The target was a K+ channel tetramerization domain-containing protein from Paramuricea clavata.

Target sequence: MDAGEVPNDVFIHLNVGGQKLISKRSTLCQVKDSFFASRFSGRWPEDRDKRDDDGAELFDDNPQFFVAIVNYLRAKKYATKENPALPPKVPKDQLDDFENFVEYLRLSDEIIPREKFNQHSPGVTLEEHSRVAVHDPDKAEHRYVLGQNIYREKTHSFRLELEMFKDHFWMFVGIMRNCVVPPNNKSRRWPGSYGWARGQRGQVWKDGSPTIDNALKNKTKQGDTVKLVLDCDAAKLSLHLSTGQQFHIEIPKSQTWRLHVNLLNPNDRLRIINE

Starting binder: MKKATLQAGDSKLEIDVDTLKNKDKDSVPARYTLKNGDSFDILFPRSAFFNKKGKFDVTPESIANQLDDFDEDEIEDNFDGEKDLDRLRDLFEE

Structure prediction before any mutation:
Amino acid sequence: MDAGEVPNDVFIHLNVGGQKLISKRSTLCQVKDSFFASRFSGRWPEDRDKRDDDGAELFDDNPQFFVAIVNYLRAKKYATKENPALPPKVPKDQLDDFENFVEYLRLSDEIIPREKFNQHSPGVTLEEHSRVAVHDPDKAEHRYVLGQNIYREKTHSFRLELEMFKDHFWMFVGIMRNCVVPPNNKSRRWPGSYGWARGQRGQVWKDGSPTIDNALKNKTKQGDTVKLVLDCDAAKLSLHLSTGQQFHIEIPKSQTWRLHVNLLNPNDRLRIINE
Amino acid sequence: MKKATLQAGDSKLEIDVDTLKNKDKDSVPARYTLKNGDSFDILFPRSAFFNKKGKFDVTPESIANQLDDFDEDEIEDNFDGEKDLDRLRDLFEE
């Protein structure tokens, strides 16, 4: 920190559609190249015509969206690799407008996941622009969900929030070799399926075949996030738990992969959150 | 302790009915005994036994789906469903 020539970490007074907000410069400027980082860095002259009568920075925007984003940035200060800040949540009928606003602020890469769910079993509902997969409320039956994107090279990360997981002891997260038509709902058993099932017994699935790993037993609960890391070039898949514990399996080289999830119990709810 | 036995060939599943009746418990203990005599403990979610309306509603399929985490070659999924499930229902309703 260059205290002599860099602005102090001051409080910024904001007026968003008539709603007053106060936040520290350091909070607002956390994301490089964002609108906030550019506007509030202290490197640019402030536009005096854009202040209210009290001197607060005036914004003609939806204050609910603005507050949601600022609260996310506040949480980000205390986030860790294992426990990231959860994304801002807005009413479902406002999600399109909110994401347009996030893009305007140049915060899409920070807030909006690059992955979506896509192909899935009957009995799965996709919500919130296909970033939430929900098992139907009826009876316990395996239901698969595949991600939209196809990965061939480089390293990709997926963060998943176990939003509803109360009655379940089983959920699979991993990858699947790209395929056109899933043969059945027990997708973890397909050739090309790699990943981990959580529950009463920890399972590692390699090319559709399970083995037991007791180190995984009972390691996740509702509300936890987990991180799946696909390193296509190193041919390695890794699972990172919120406890900091990591698990690794080798995968075939020179393949194309999709995110792969399998849900078993009624109302199981899994959310993709940003990397 | 009341237990209900679901039989499938030489394998069996023993369900803790007292816990099944206890709405405060999120899971129901059971013990699976393989045809070779080995056994292991299982926790079933309540959703294996109750539908979305909260009514007792168990099928051989709902049990088999919860057992699918184990080696399929050793797990019998052809329970004597109607007879054993009727007994389980009777014990639950006592």

All structures and effects on binding described here were computed, not measured by experiment.

Adding S47P to the starting binder, the first parent, was predicted to make binding weaker. S47 lay in a binder loop against target P266, and the mutant could not be placed reliably on the target. Proline may have restricted the loop unfavorably in this background.

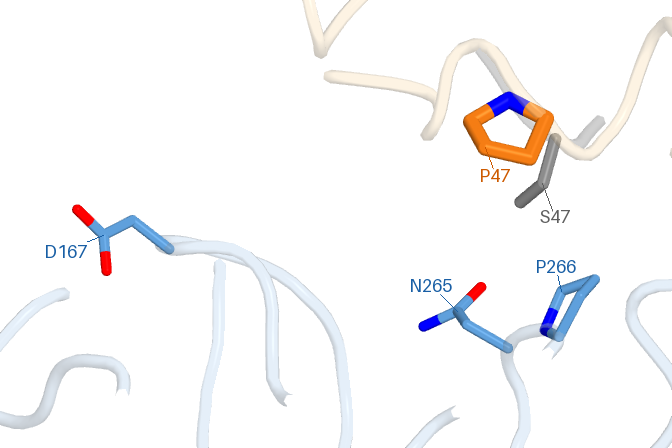
S47P near target D167, N265 and P266, with the old side chain in gray, the new one in orange and target residues in blue. Dashes in these pictures mark polar contacts in a single prediction; the discussion ignores those that don't recur across predictions.

Consider D57Q. Relative to the parent, predicted affinity was lowered. The binder's loop residue D57 had made a backbone hydrogen bond to target K139, whereas the mutant gave no trustworthy complex. Glutamine offers the same backbone groups, so the aspartate may have mattered through the shape of the loop.

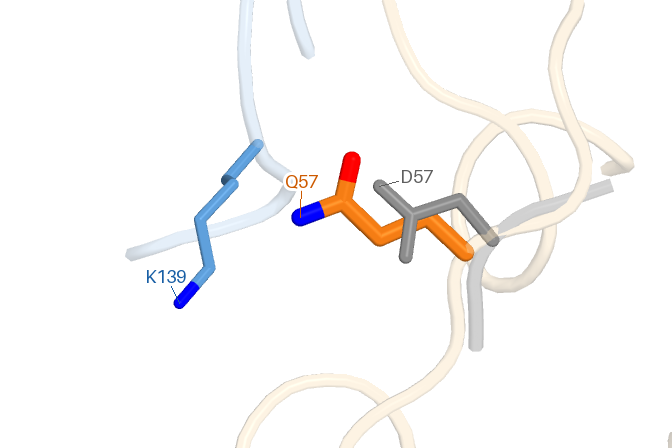
D57Q beside target K139.

When K52I+E72V was introduced into the parent, predicted binding held steady, and the pair was not kept. In a binder loop, I52 still rested against target P137 but lost the lysine's salt bridge to target D138. In helix 3, V72 gave up the salt bridge to target R189 and found no lasting partner. Both charge pairs therefore seemed dispensable here.

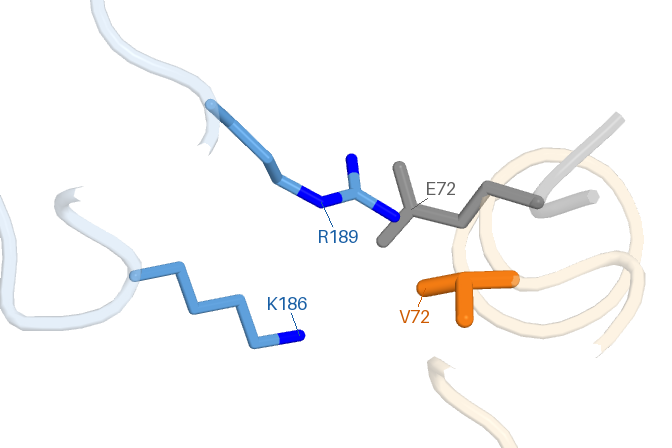
E72V with target K186 and R189.

Adding L43T was expected to weaken binding. L43, in binder strand 4, had hydrogen-bonded through its backbone to target Q200, and with threonine no dependable binding mode emerged. A small polar side chain may have supported this stretch less well than a larger hydrophobic one.

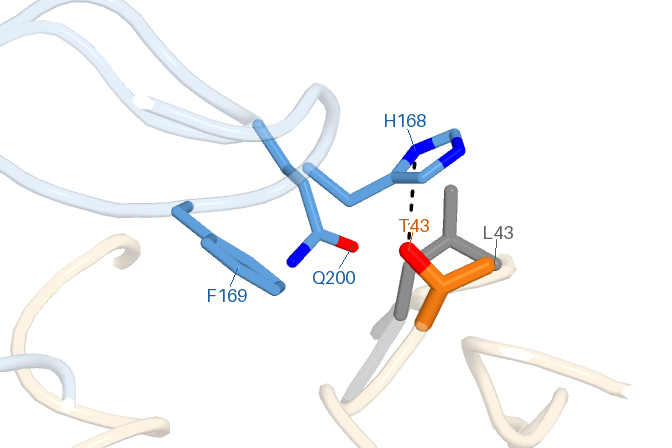
L43T with target H168, F169 and Q200.

Consider F44L. Predicted affinity was raised, and this mutant became the parent. In strand 4, F44 had only grazed target F169, and L44 only grazed target Q200. Elsewhere, binder L43 gained contact with target H168, binder D69 shifted its packing from target W170 to Q203, and binder D57 lost its bond to target K139. The benefit probably came indirectly, from the way neighboring residues settled.

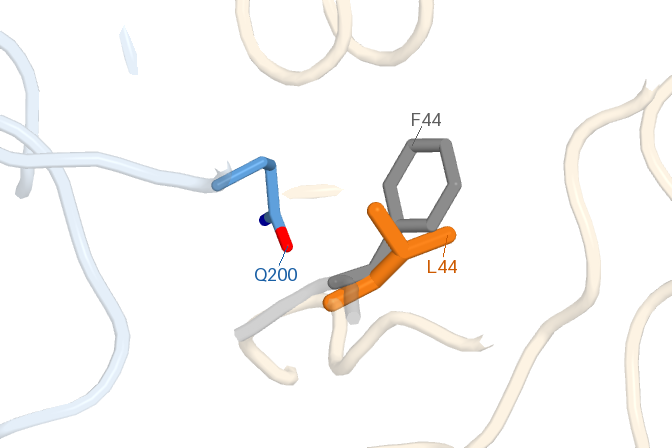
F44L beside target Q200.

When S47P+E61N was introduced into the parent, modelled binding improved, and both mutations were carried forward. P47 kept the contact with target P266 and added target F169, an aromatic partner well suited to a proline ring. In helix 2, E61N removed a negative charge near target E141, plausibly easing repulsion, while binder K52 lost its salt bridge to target D138. S47P alone had fared poorly before F44L, so its effect may have depended on context, and neither mutation could be credited separately.

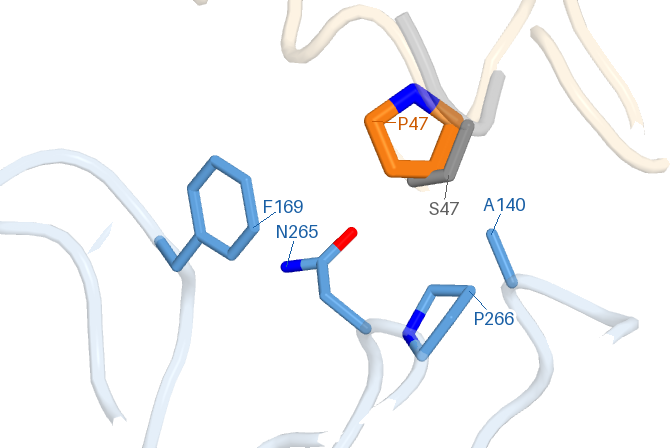
S47P among target A140, F169, N265 and P266.

Adding P47L+F70L was predicted to make binding much weaker. L47 still met target P266 but no longer F169. In another binder loop, L70 retained the phenylalanine's contacts with target Q200 and R201 and added a backbone hydrogen bond to the latter. Binder D69 gained packing against target W170, and binder D71 lost a salt bridge to target R189. The loss of either ring could have contributed to the drop.

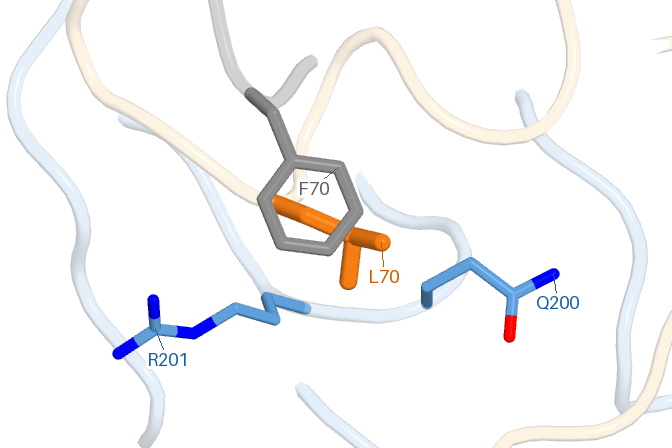
F70L with target Q200 and R201.

Consider S27D. Relative to the parent, computed affinity was lowered. S27, in binder strand 3, had rested against target H168, and aspartate preserved that contact while adding a hydrogen bond to it. The contacts did not explain the decline.

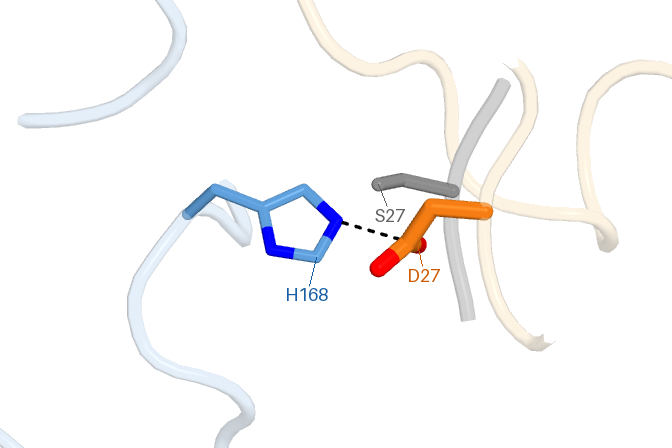
S27D beside target H168.

When L43F was introduced, predicted binding improved, giving a new parent. F43 kept the backbone hydrogen bond to target Q200 and also lay against target H168, while the salt bridge to target R189 passed from binder D71 to E72. An aromatic ring offers histidine a broad packing surface. Together with the earlier threonine mutant, this suggested a preference for hydrophobic bulk at this strand position.

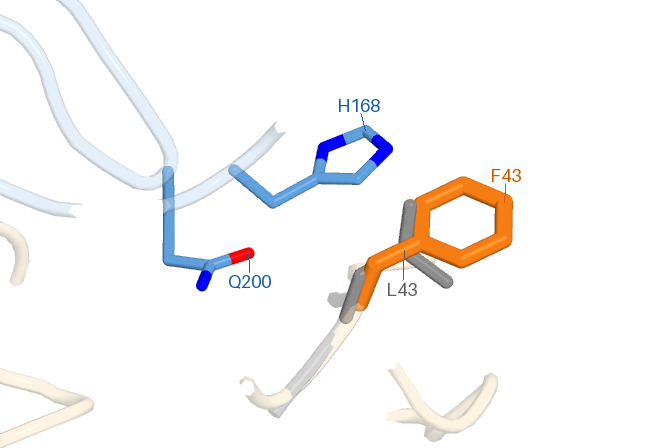
L43F with target H168 and Q200.

Adding S27N made no clear difference to predicted binding, so serine stayed. N27 remained against target H168 and formed a hydrogen bond to the backbone of target D167. As with aspartate, an extra bond brought no benefit, perhaps because it did not outweigh the cost of taking a polar group out of water.

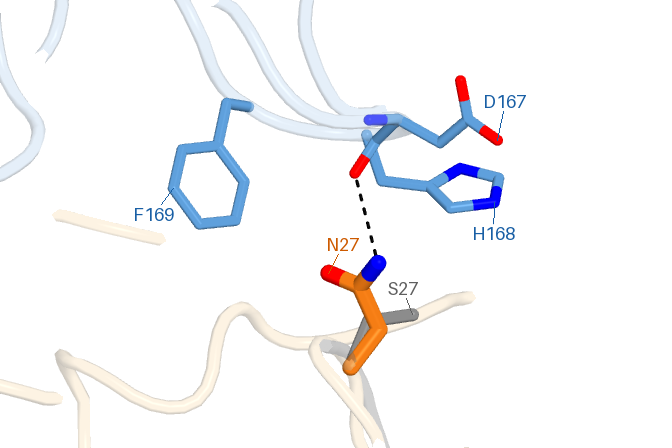
S27N with target D167, H168 and F169.

Consider D69A. Predicted affinity fell below the parent's. The binder's loop residue D69 had hydrogen-bonded to target W170 and the backbone of Q200 and R201, nestling against target G199 through R201. A69 instead touched target W170 and bonded through its backbone to target W170 and Q203. Binder S27 gained a hydrogen bond to target H168, and binder E72 exchanged its salt bridge to target R189 for contact with I212. These new contacts apparently did not make up for those lost.

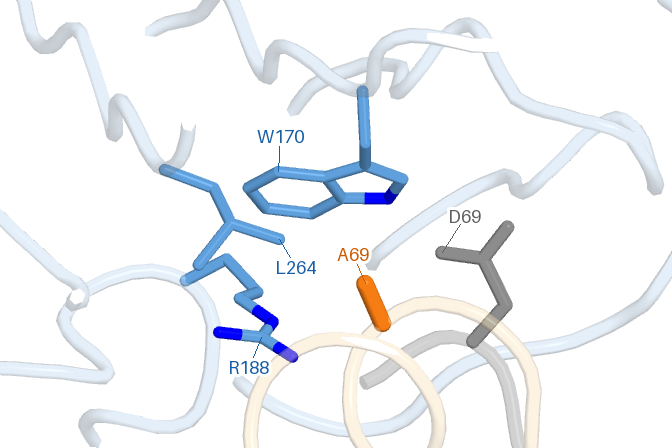
D69A with target W170, R188 and L264, the old binder overlaid on the new pose.

When L44P was introduced into the parent, modelled binding declined sharply. Like leucine, proline merely brushed target Q200, but binder D69 lost its packing against that residue and its hydrogen bonds to the backbone of target Q200 and R201. Proline lacks an amide hydrogen and fits strands poorly, so a distortion of strand 4 may have spread to the D69 loop.

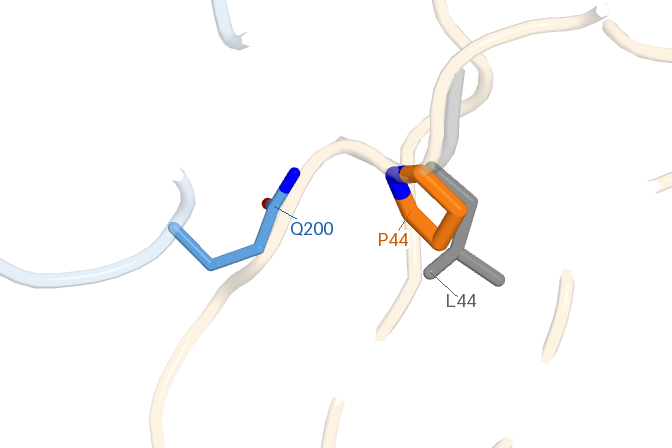
L44P beside target Q200.

Adding D26L+D69P was predicted to make binding far weaker. In the parent, the loop residue D26 had formed a salt bridge with target K166, and D69 had made its cluster of hydrogen bonds to target W170, Q200 and R201. Neither new side chain could supply such interactions, and no credible bound arrangement was found. The damage could not be apportioned between the mutations.

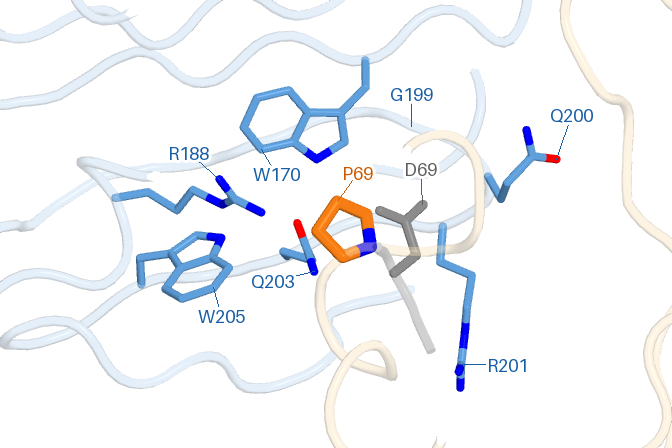
D69P laid onto the parent's pose, with target residues including W170, G199, Q200 and R201.

Consider D69A+E72G. Predicted affinity was neither clearly raised nor lowered, and the parent was retained. A69 again used its backbone to bond to target W170 and Q203, while G72 replaced the glutamate's salt bridge to target R189 with a backbone hydrogen bond. The backbones of binder F70 and D73 gained bonds to target Q203 and R189, respectively, and binder D71 paired with target R201. Since D69A alone had been harmful, glycine seemed to compensate, possibly by letting this segment rearrange.

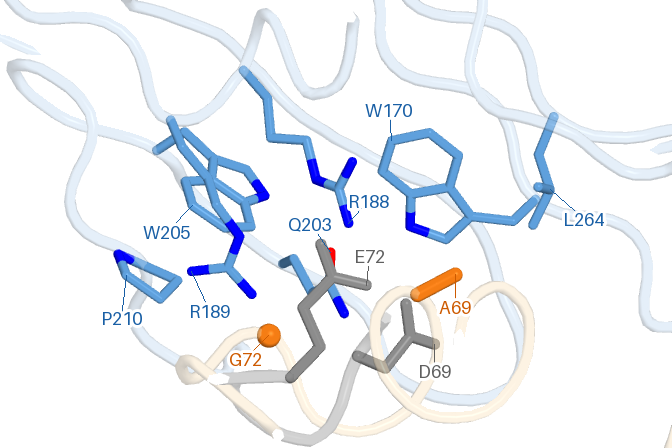
D69A+E72G with target residues including W170, R188, R189 and Q203, the old binder overlaid on the new pose.

When N65A was introduced, computed binding stayed about level, and the mutation was not adopted. N65, in binder helix 2, had bonded to the backbone of target A140 and sat against target H142 and L264, both of which alanine scarcely reached. Binder D69 traded packing against target R201 for W170, and binder E72 lost its salt bridge to target R189. Although well connected, the asparagine appeared to contribute little on balance.

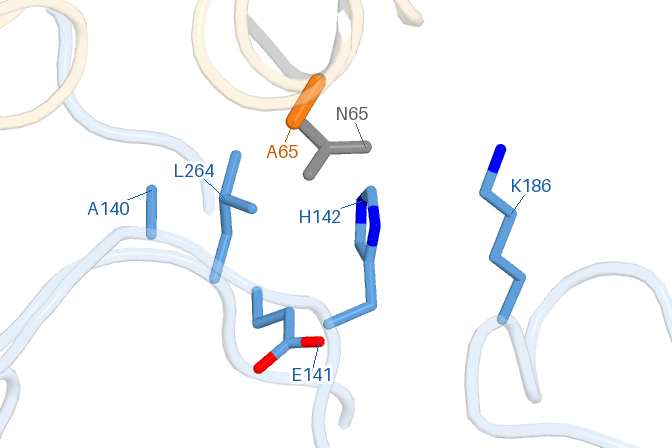
N65A with target A140, E141, H142, K186 and L264.

Adding D73A left predicted binding essentially unchanged, and the parent stood. Neither aspartate nor alanine at this helix 3 position made a persistent contact with the target. Binder E72 again lost its salt bridge to target R189 without evident cost.

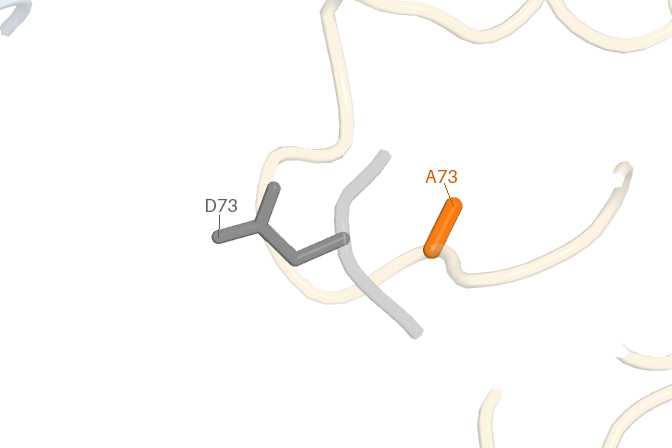
D73A with the old binder overlaid on the new pose and no target residue near enough to draw.

The best design overall carried L43F+F44L+S47P+E61N. It was predicted to bind far better than the starting binder, and its interface was modelled with confidence.

Final binder: MKKATLQAGDSKLEIDVDTLKNKDKDSVPARYTLKNGDSFDIFLPRPAFFNKKGKFDVTPNSIANQLDDFDEDEIEDNFDGEKDLDRLRDLFEE

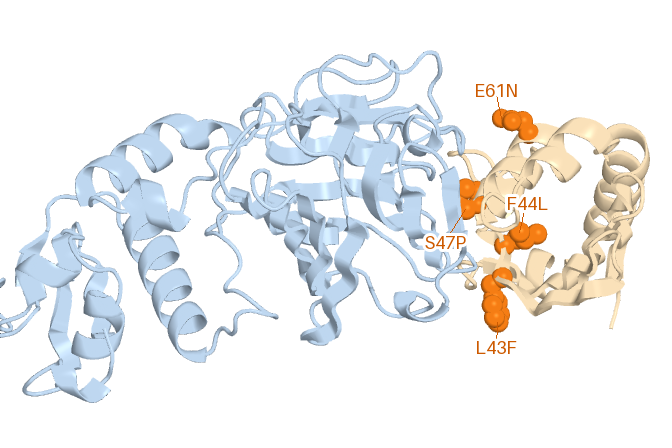
The whole final complex, with the target in pale blue, the binder in pale orange and side chains that differ from the start as orange spheres.

The predictions favored a binder that set nonpolar rings against the target's loops: F43 on target H168, P45 on target F169, and P47 on target F169 and P266. Proline at binder position 47 was favored only in the company of L44 and a neutral N61 opposite target E141. At binder position 44, leucine was preferred to phenylalanine despite hardly reaching the target.

On the polar side, the predictions favored aspartate at binder position 69, bonding to target W170 and the backbone of Q200 and R201, with F70 packed alongside. Alanine there was tolerated only together with G72. Acidic binder residues also faced the target's basic ones, with D26 at target K166, D68 at target R188 and R189, and E76 at target K186, although none of these three was tested alone. The side chains of binder K52, N65, E72 and D73 appeared more forgiving.

The predictions disfavored threonine at 43 and proline at 44 in binder strand 4, aspartate at 27, glutamine at 57, and the pairs P47L+F70L and D26L+D69P. An added hydrogen bond was not in itself a sign of tighter predicted binding.